# Designing a minibinder against an exonuclease domain-containing protein

An aspartate on a β-strand stood out at this site on the exonuclease domain-containing protein, offering a negative charge on a surface rich in aromatic and aliphatic side chains. The binder facing it was a helical design of 64 residues. All structures and binding outcomes here were computed, not measured.

Target sequence: MQNYFLVVDTETSGLPKNWSAPYSSEKNWPYIVQIAWIIYDSSHQEIKRENHYIKNTGFTIDKAALKIHKITPEYLAVHGEDKEKVMLQFAADIEMYNPLVIGHFIELDYHMVNVELYRIGKENTFKNLVFFCTMKASAPYITNTVISHLKLDKFYTILFNEVPENMHSALSDALNTAKIFFHLLKTGAISLNTVYTQEHTFTLEKKEEKFSFKRILQELFNGR

Starting binder: MTDEEKRERLEEILDIASEYITEEQFEEIERRIEKVNKENLDEIGQAFIDALGEPVFEYIAFRA

A model of the two together, with the target as the first chain:
Amino acid sequence: MQNYFLVVDTETSGLPKNWSAPYSSEKNWPYIVQIAWIIYDSSHQEIKRENHYIKNTGFTIDKAALKIHKITPEYLAVHGEDKEKVMLQFAADIEMYNPLVIGHFIELDYHMVNVELYRIGKENTFKNLVFFCTMKASAPYITNTVISHLKLDKFYTILFNEVPENMHSALSDALNTAKIFFHLLKTGAISLNTVYTQEHTFTLEKKEEKFSFKRILQELFNGR
Amino acid sequence: MTDEEKRERLEEILDIASEYITEEQFEEIERRIEKVNKENLDEIGQAFIDALGEPVFEYIAFRA
Repeated sequence: MQNYFLVVDTETSGLPKNWSAPYSSEKNWPYIVQIAWIIYDSSHQEIKRENHYIKNTGFTIDKAALKIHKITPEYLAVHGEDKEKVMLQFAADIEMYNPLVIGHFIELDYHMVNVELYRIGKENTFKNLVFFCTMKASAPYITNTVISHLKLDKFYTILFNEVPENMHSALSDALNTAKIFFHLLKTGAISLNTVYTQEHTFTLEKKEEKFSFKRILQELFNGR
Repeated sequence: MTDEEKRERLEEILDIASEYITEEQFEEIERRIEKVNKENLDEIGQAFIDALGEPVFEYIAFRA
């Protein structure tokens, strides 16, 4: 039985250059500009919903990122909250609920949350949790695609025959991810055992024999 | 999936990727995409990964 679930999504100023760099490498790691998280209880009922924009402290938002999420420096100047206040609230919820954490391509959210927690001195808060990626869970739903996994909007549309609203808003993306996740549990497409056994590069010790581009390409372009 | 459908998807990925790669890398990948088929799909994927790195390619392909 799983007591609490937390679905998280972030919009960021850009992407990390080296995803294995220490969080102290300031030029490597971008910034969260919007974070949303939604907490569900063991009955899969929403009990808390948070949506926060984070004040720009002088960082640049990459052109590519801006094109995707459209959150401008001007918008952040008016609506952004203090980073430390927001991230302490997030850390308090993690500590209070000790949830299973879900996201679509959770590896980005894992790193971005951890780097922002590092920046405020709370690094250990987000490390000893179980994570689940809905992107990785999309693989069985691939039908004649070049790509081995699905974007959030495509996965949502396949499951529900609906177009999701407000893509690339952290709150909307978190809500859509949650709907996908609980649908997969309800229909038996995934079980809690499947969830607890999903592997992530960011939580595993290095015990892989060796890196293989062939395996990655096969996963990316399955069905060839 | 038809070769045309594969090409369209790969072109969407390349459009976003253009913000992260050199013009030379873009043109190389574009040329390969124009001739996409069953036999060269792995080469196209490798070209993206060589230019972007794996996690950036996965971000662009599956989250962006």

Each mutant was built from the best design so far, called the reference, and compared with it. Edits always refer to binder residues.

## The aspartate pocket and its surroundings

The first mutant combined Gln46Ile and Arg63Met. Gln46 had rested on target Phe213. Arg63 had formed salt bridges with target Asp9 and Asp109, hydrogen-bonded to the backbones of Thr10, His104 and Phe105, and lain against Phe105 and Leu108. Basically, the pair pushed predicted binding sharply downward, leaving no reliable pose. Methionine lacks arginine's charge and hydrogen-bond donors, a plausible cause, although neither edit was isolated.

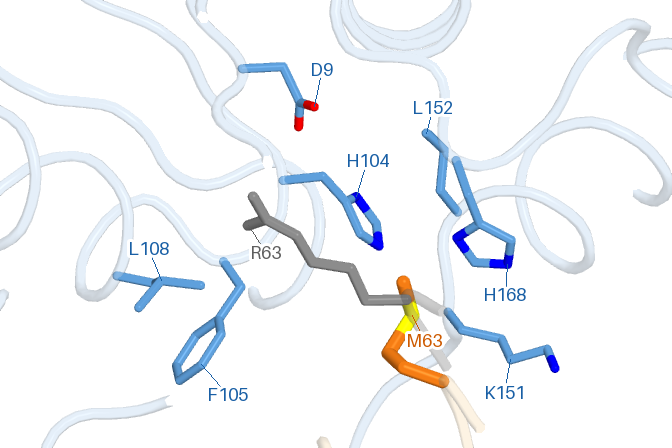
Arg63Met, with the old side chain gray, the new one orange, and target residues including Asp9, His104 and Phe105 blue. Throughout, dashed lines are the polar contacts of just the one model drawn; only those that persist from model to model count as bonds in the text.

Next came Tyr20Trp with Arg63Thr, replacing that arginine and a tyrosine that had touched target Leu15 and Ala64. Our model suggested that these edits greatly hindered recognition of the target. The binder could not be placed with confidence. Threonine was probably too short and uncharged for the pocket, though tryptophan's bulk may also have mattered.

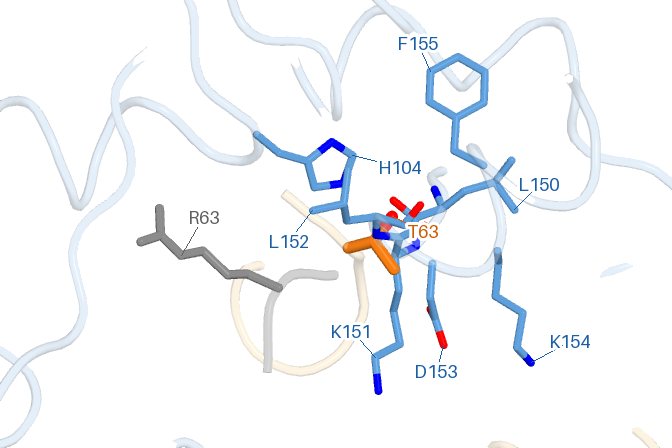
Arg63Thr laid onto the reference pose, with target residues including His104, Lys151 and Leu152.

## The flanks of the site

Glu19Val was paired with Glu54Asp. Glu19 had leaned on target Lys63 and Ala64, while Glu54 had only grazed Phe211 and Ile216. Seemingly, this mutant's predicted affinity was far lower than the reference's, and its docking was uncertain. Valine and aspartate both favor helices less than glutamate does, so either might have unsettled its helix.

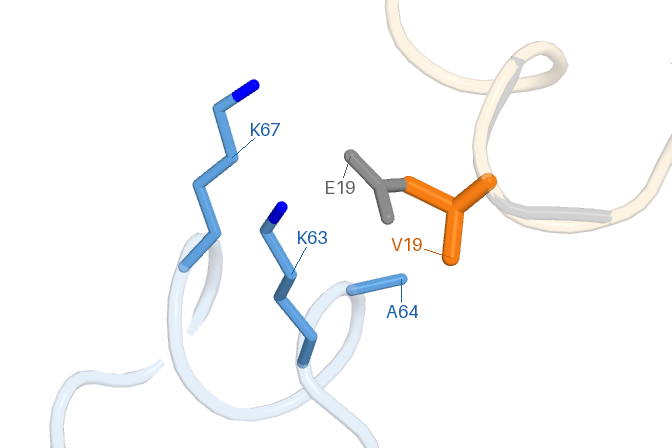
Glu19Val laid onto the reference pose beside target Lys63, Ala64 and Lys67.

Gln46Trp and Glu54Tyr put aromatic rings at the positions facing target Phe213 and skimming Phe211 and Ile216, respectively. Computationally, this binder bound much less favorably than the reference. No dependable arrangement emerged. Crowding was possible, but this mutant alone could not say at which position.

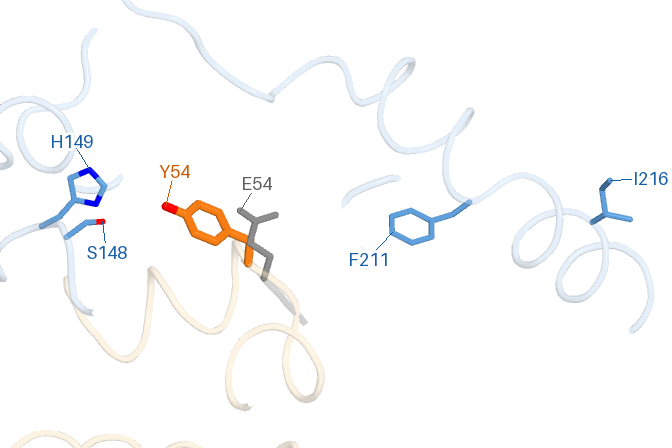
Glu54Tyr with target Ser148, His149, Phe211 and Ile216.

Phe57Gly removed a ring that had just brushed target Leu220. Basically, it drove modelled binding steeply downward, and the complex lost its defined pose. So light a contact hardly explained the drop. Glycine may have loosened the binder's fourth helix, which carried Arg63 and much of the interface.

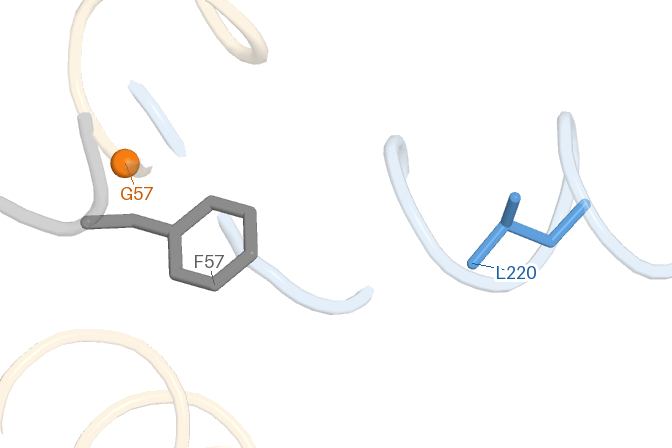
Phe57Gly beside target Leu220.

Pro55Ile replaced a proline lying against target Trp19. Our model suggested that it severely hindered recognition, with no trustworthy placement remaining. Proline stacks well on aromatic rings and suits a helix's first turn, and β-branched isoleucine may have fitted that spot poorly.

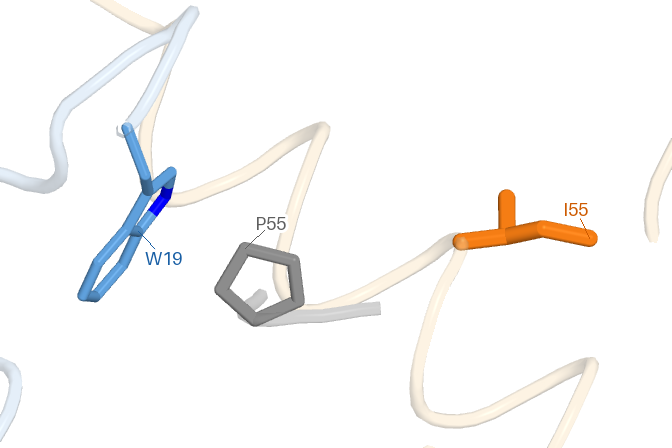
Pro55Ile laid onto the reference pose next to target Trp19.

Gln46Trp was then tried alone, opposite target Phe213. The mutant's predicted affinity was seemingly lower than the reference's, and its pose was unresolved. Tryptophan may have been too bulky here. The loss was smaller than with Glu54Tyr alongside, suggesting that the tyrosine had added its own penalty.

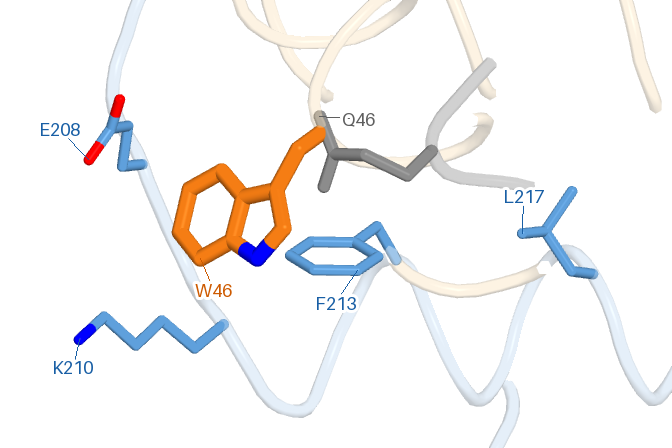
Gln46Trp with target Glu208, Lys210, Phe213 and Leu217.

## Back at Asp9 and Asp109

Arg63Lys kept a positive charge at the position that had bridged to target Asp9 and Asp109. Computationally, it bound unfavorably compared with the reference and found no settled position. Charge alone was apparently insufficient: lysine's amine cannot reproduce the flat spread of donors with which arginine reached both carboxylates and backbone.

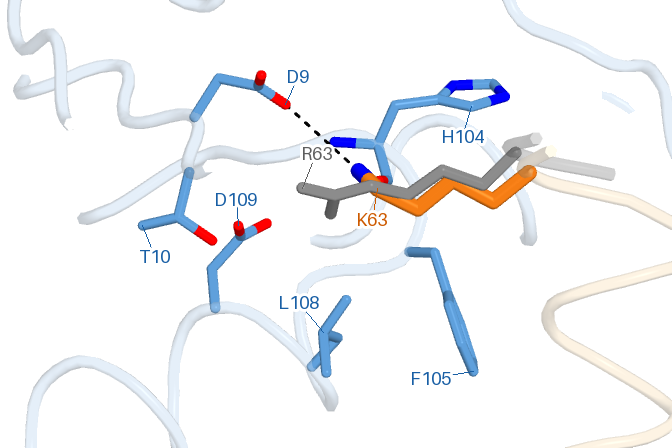
Arg63Lys with target residues including Asp9, Thr10 and Asp109.

Lys6Val and Arg63His changed a lysine with no steady target contact and the arginine in the pocket. Basically, they sent predicted binding far downward. No clear binding mode survived. Histidine is shorter and mostly neutral, so lost salt bridges were the likely cause, though a contribution from Lys6Val could not be excluded.

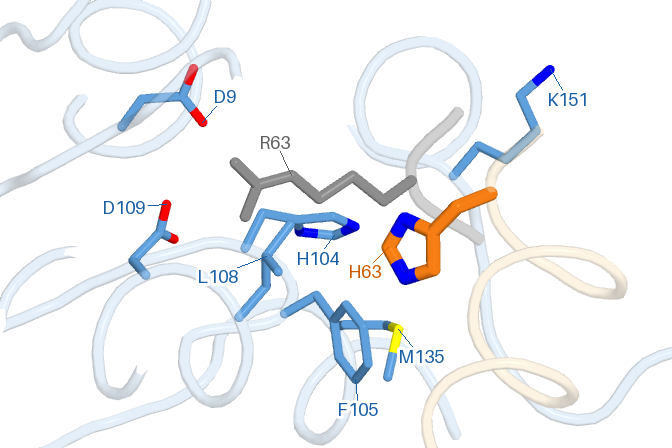
Arg63His with target residues including Asp9, His104 and Asp109.

Pro55Arg joined Arg63Lys, altering the partners of target Trp19 and of the aspartates. Our model suggested that the combination hindered recognition, and its geometry stayed uncertain. The loss resembled that of Arg63Lys alone, so flexible arginine might have been less disruptive at position 55 than isoleucine.

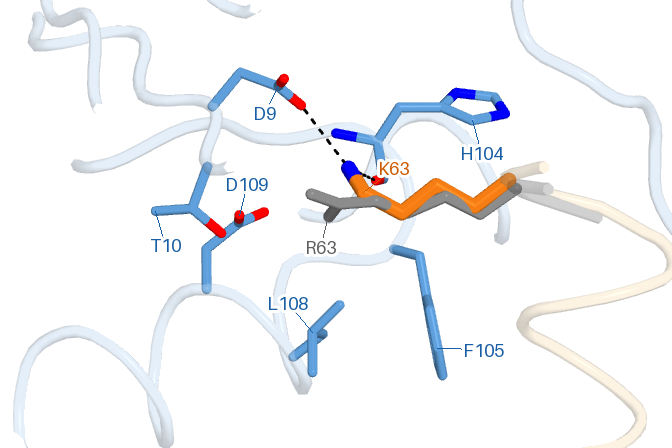
Arg63Lys in the double mutant, with target residues including Asp9, Phe105 and Asp109.

## The Leu15 and Val146 loops

Asp42Lys and Ile60Phe changed an aspartate that had skimmed target Leu217 and an isoleucine with no consistent target partner. Seemingly, this mutant's predicted affinity was higher, and it became the reference. Lys42 now met target Phe221, while Phe60 settled against Leu15 and Ala64.

The binder's first helix also traded contacts. Glu19 hydrogen-bonded to target Ala64's backbone but approached the like-charged Asp62, to which Tyr20 gained a hydrogen bond. Both binder residues stopped packing against target Ala64, and binder Asp15 lost its salt bridge to target Lys67. The phenyl ring plausibly filled a hydrophobic gap, but the credit belonged to the pair.

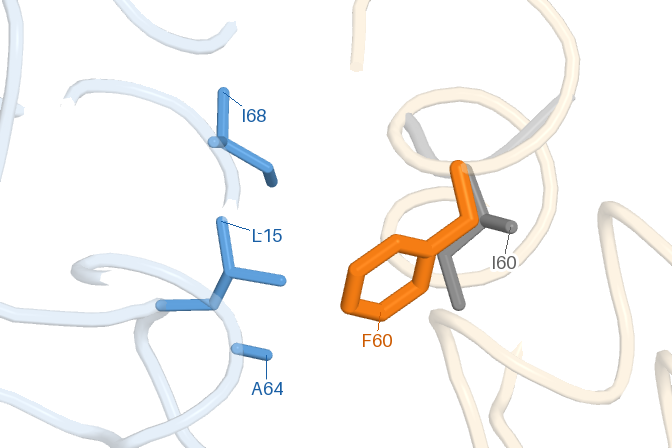
Ile60Phe with target Leu15, Ala64 and Ile68.

Arg9Glu and Gln46Asp were added to that design. Arg9 had sat near the likewise positive target Lys151, and Gln46 against Phe213. Computationally, this binder bound more favorably than the reference, so both edits were kept. Glu9 nestled against target Thr145 and Val146, hydrogen-bonding to the threonine and to the valine's backbone, while Asp46 had no lasting contact. Exchanging repulsion for hydrogen bonds probably helped, although the edits were not separated. The Phe213 contact appeared dispensable here.

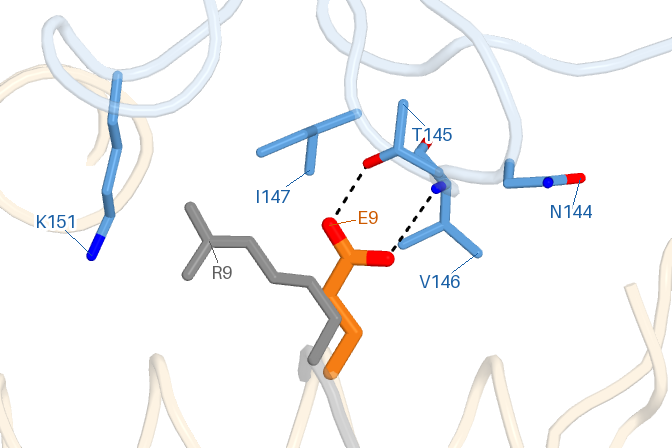
Arg9Glu with target residues including Thr145, Val146 and Lys151.

Val56Thr swapped a methyl for a hydroxyl on a side chain that by then touched target Leu15 and Trp19. Basically, it pushed predicted binding upward and was carried forward. Thr56 hydrogen-bonded to Trp19, likely giving the indole NH a partner while keeping roughly valine's shape.

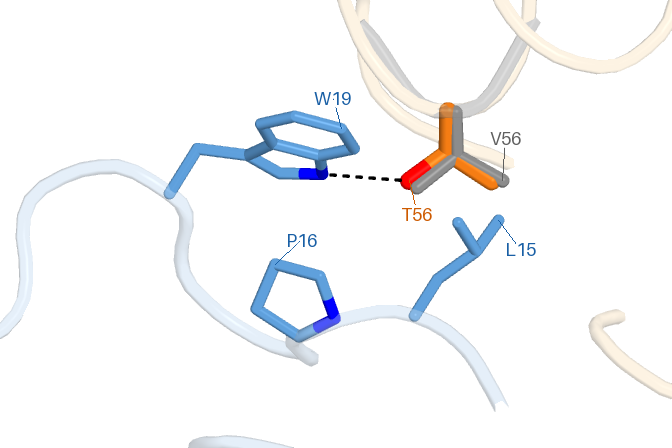
Val56Thr with target Leu15, Pro16 and Trp19.

## Around Phe105

Glu9Thr came with Glu58Tyr. Glu9 had held target Thr145 and Val146, and Glu58 had lain on Phe105 near the like-charged Glu107. Our model suggested that the pair hindered recognition, and neither edit was kept. Tyr58 contacted target Phe105, Met135 and Ile216, and binder Thr56 picked up Leu15. However, Thr9 only grazed target Val146, and binder Leu10 lost hold of it. The looser grip on that loop may have outweighed the added packing.

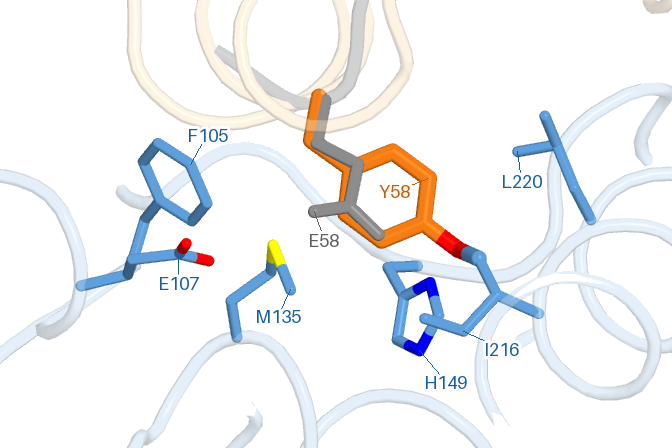
Glu58Tyr with target residues including Phe105, Glu107, Met135 and Ile216.

Arg63Leu put a hydrocarbon side chain where arginine had engaged the target's aspartates and nearby backbone. Its predicted affinity was seemingly far below the reference's, so it was dropped. Leu63 retained only the contact with target Phe105. As a lone edit, it argued that hydrophobic packing could not replace the polar network.

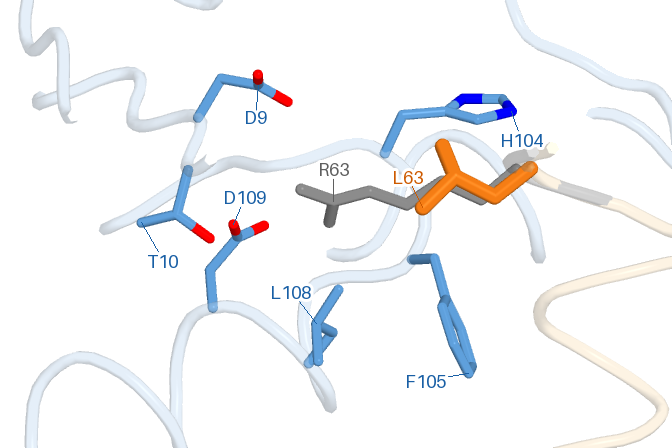
Arg63Leu with target residues including Asp9, Phe105 and Asp109.

## What the target wanted

The best design carried Arg9Glu, Asp42Lys, Gln46Asp, Val56Thr and Ile60Phe. It had a confidently modelled interface and was predicted to bind far better than the start.

Best design: MTDEEKREELEEILDIASEYITEEQFEEIERRIEKVNKENLKEIGDAFIDALGEPTFEYFAFRA

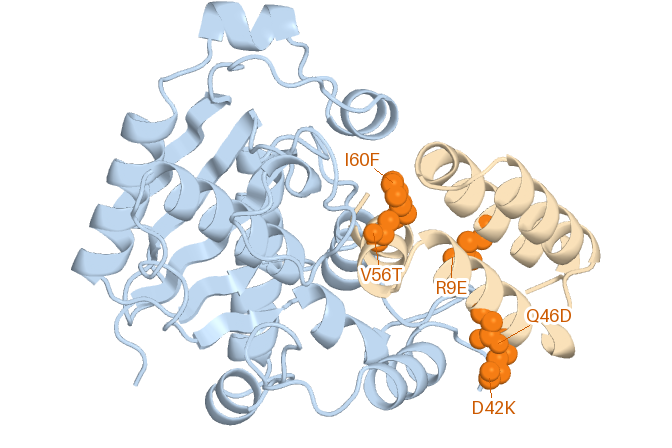
The whole final complex, with the target pale blue, the binder pale orange, and side chains differing from the start as orange spheres.

Above all, the predictions favored arginine at binder position 63, reaching target Asp9 and Asp109. Aromatic residues surrounded it: Tyr59 against target Leu15, Ile68, Phe105 and Leu108, Phe60 against Leu15 and Ala64, and Phe62 against Met135, Ile147, His149 and Leu220. Tyr59 and Phe62 were never varied, so their roles rested on contacts alone.

The predictions also favored Pro55 and a small hydroxyl side chain at 56 beside target Trp19, along with Phe57, which ended up against target Leu220 and Phe221. Glutamate at 9 suited the target's Thr145 and Val146, although it, like Lys42, Asp46 and Phe60, was judged only in paired edits.

They disfavored every tested replacement of Arg63, even lysine, as well as glycine at 57, isoleucine at 55 and tryptophan at 46. Less directly, they argued for leaving Glu19 and Glu54 alone.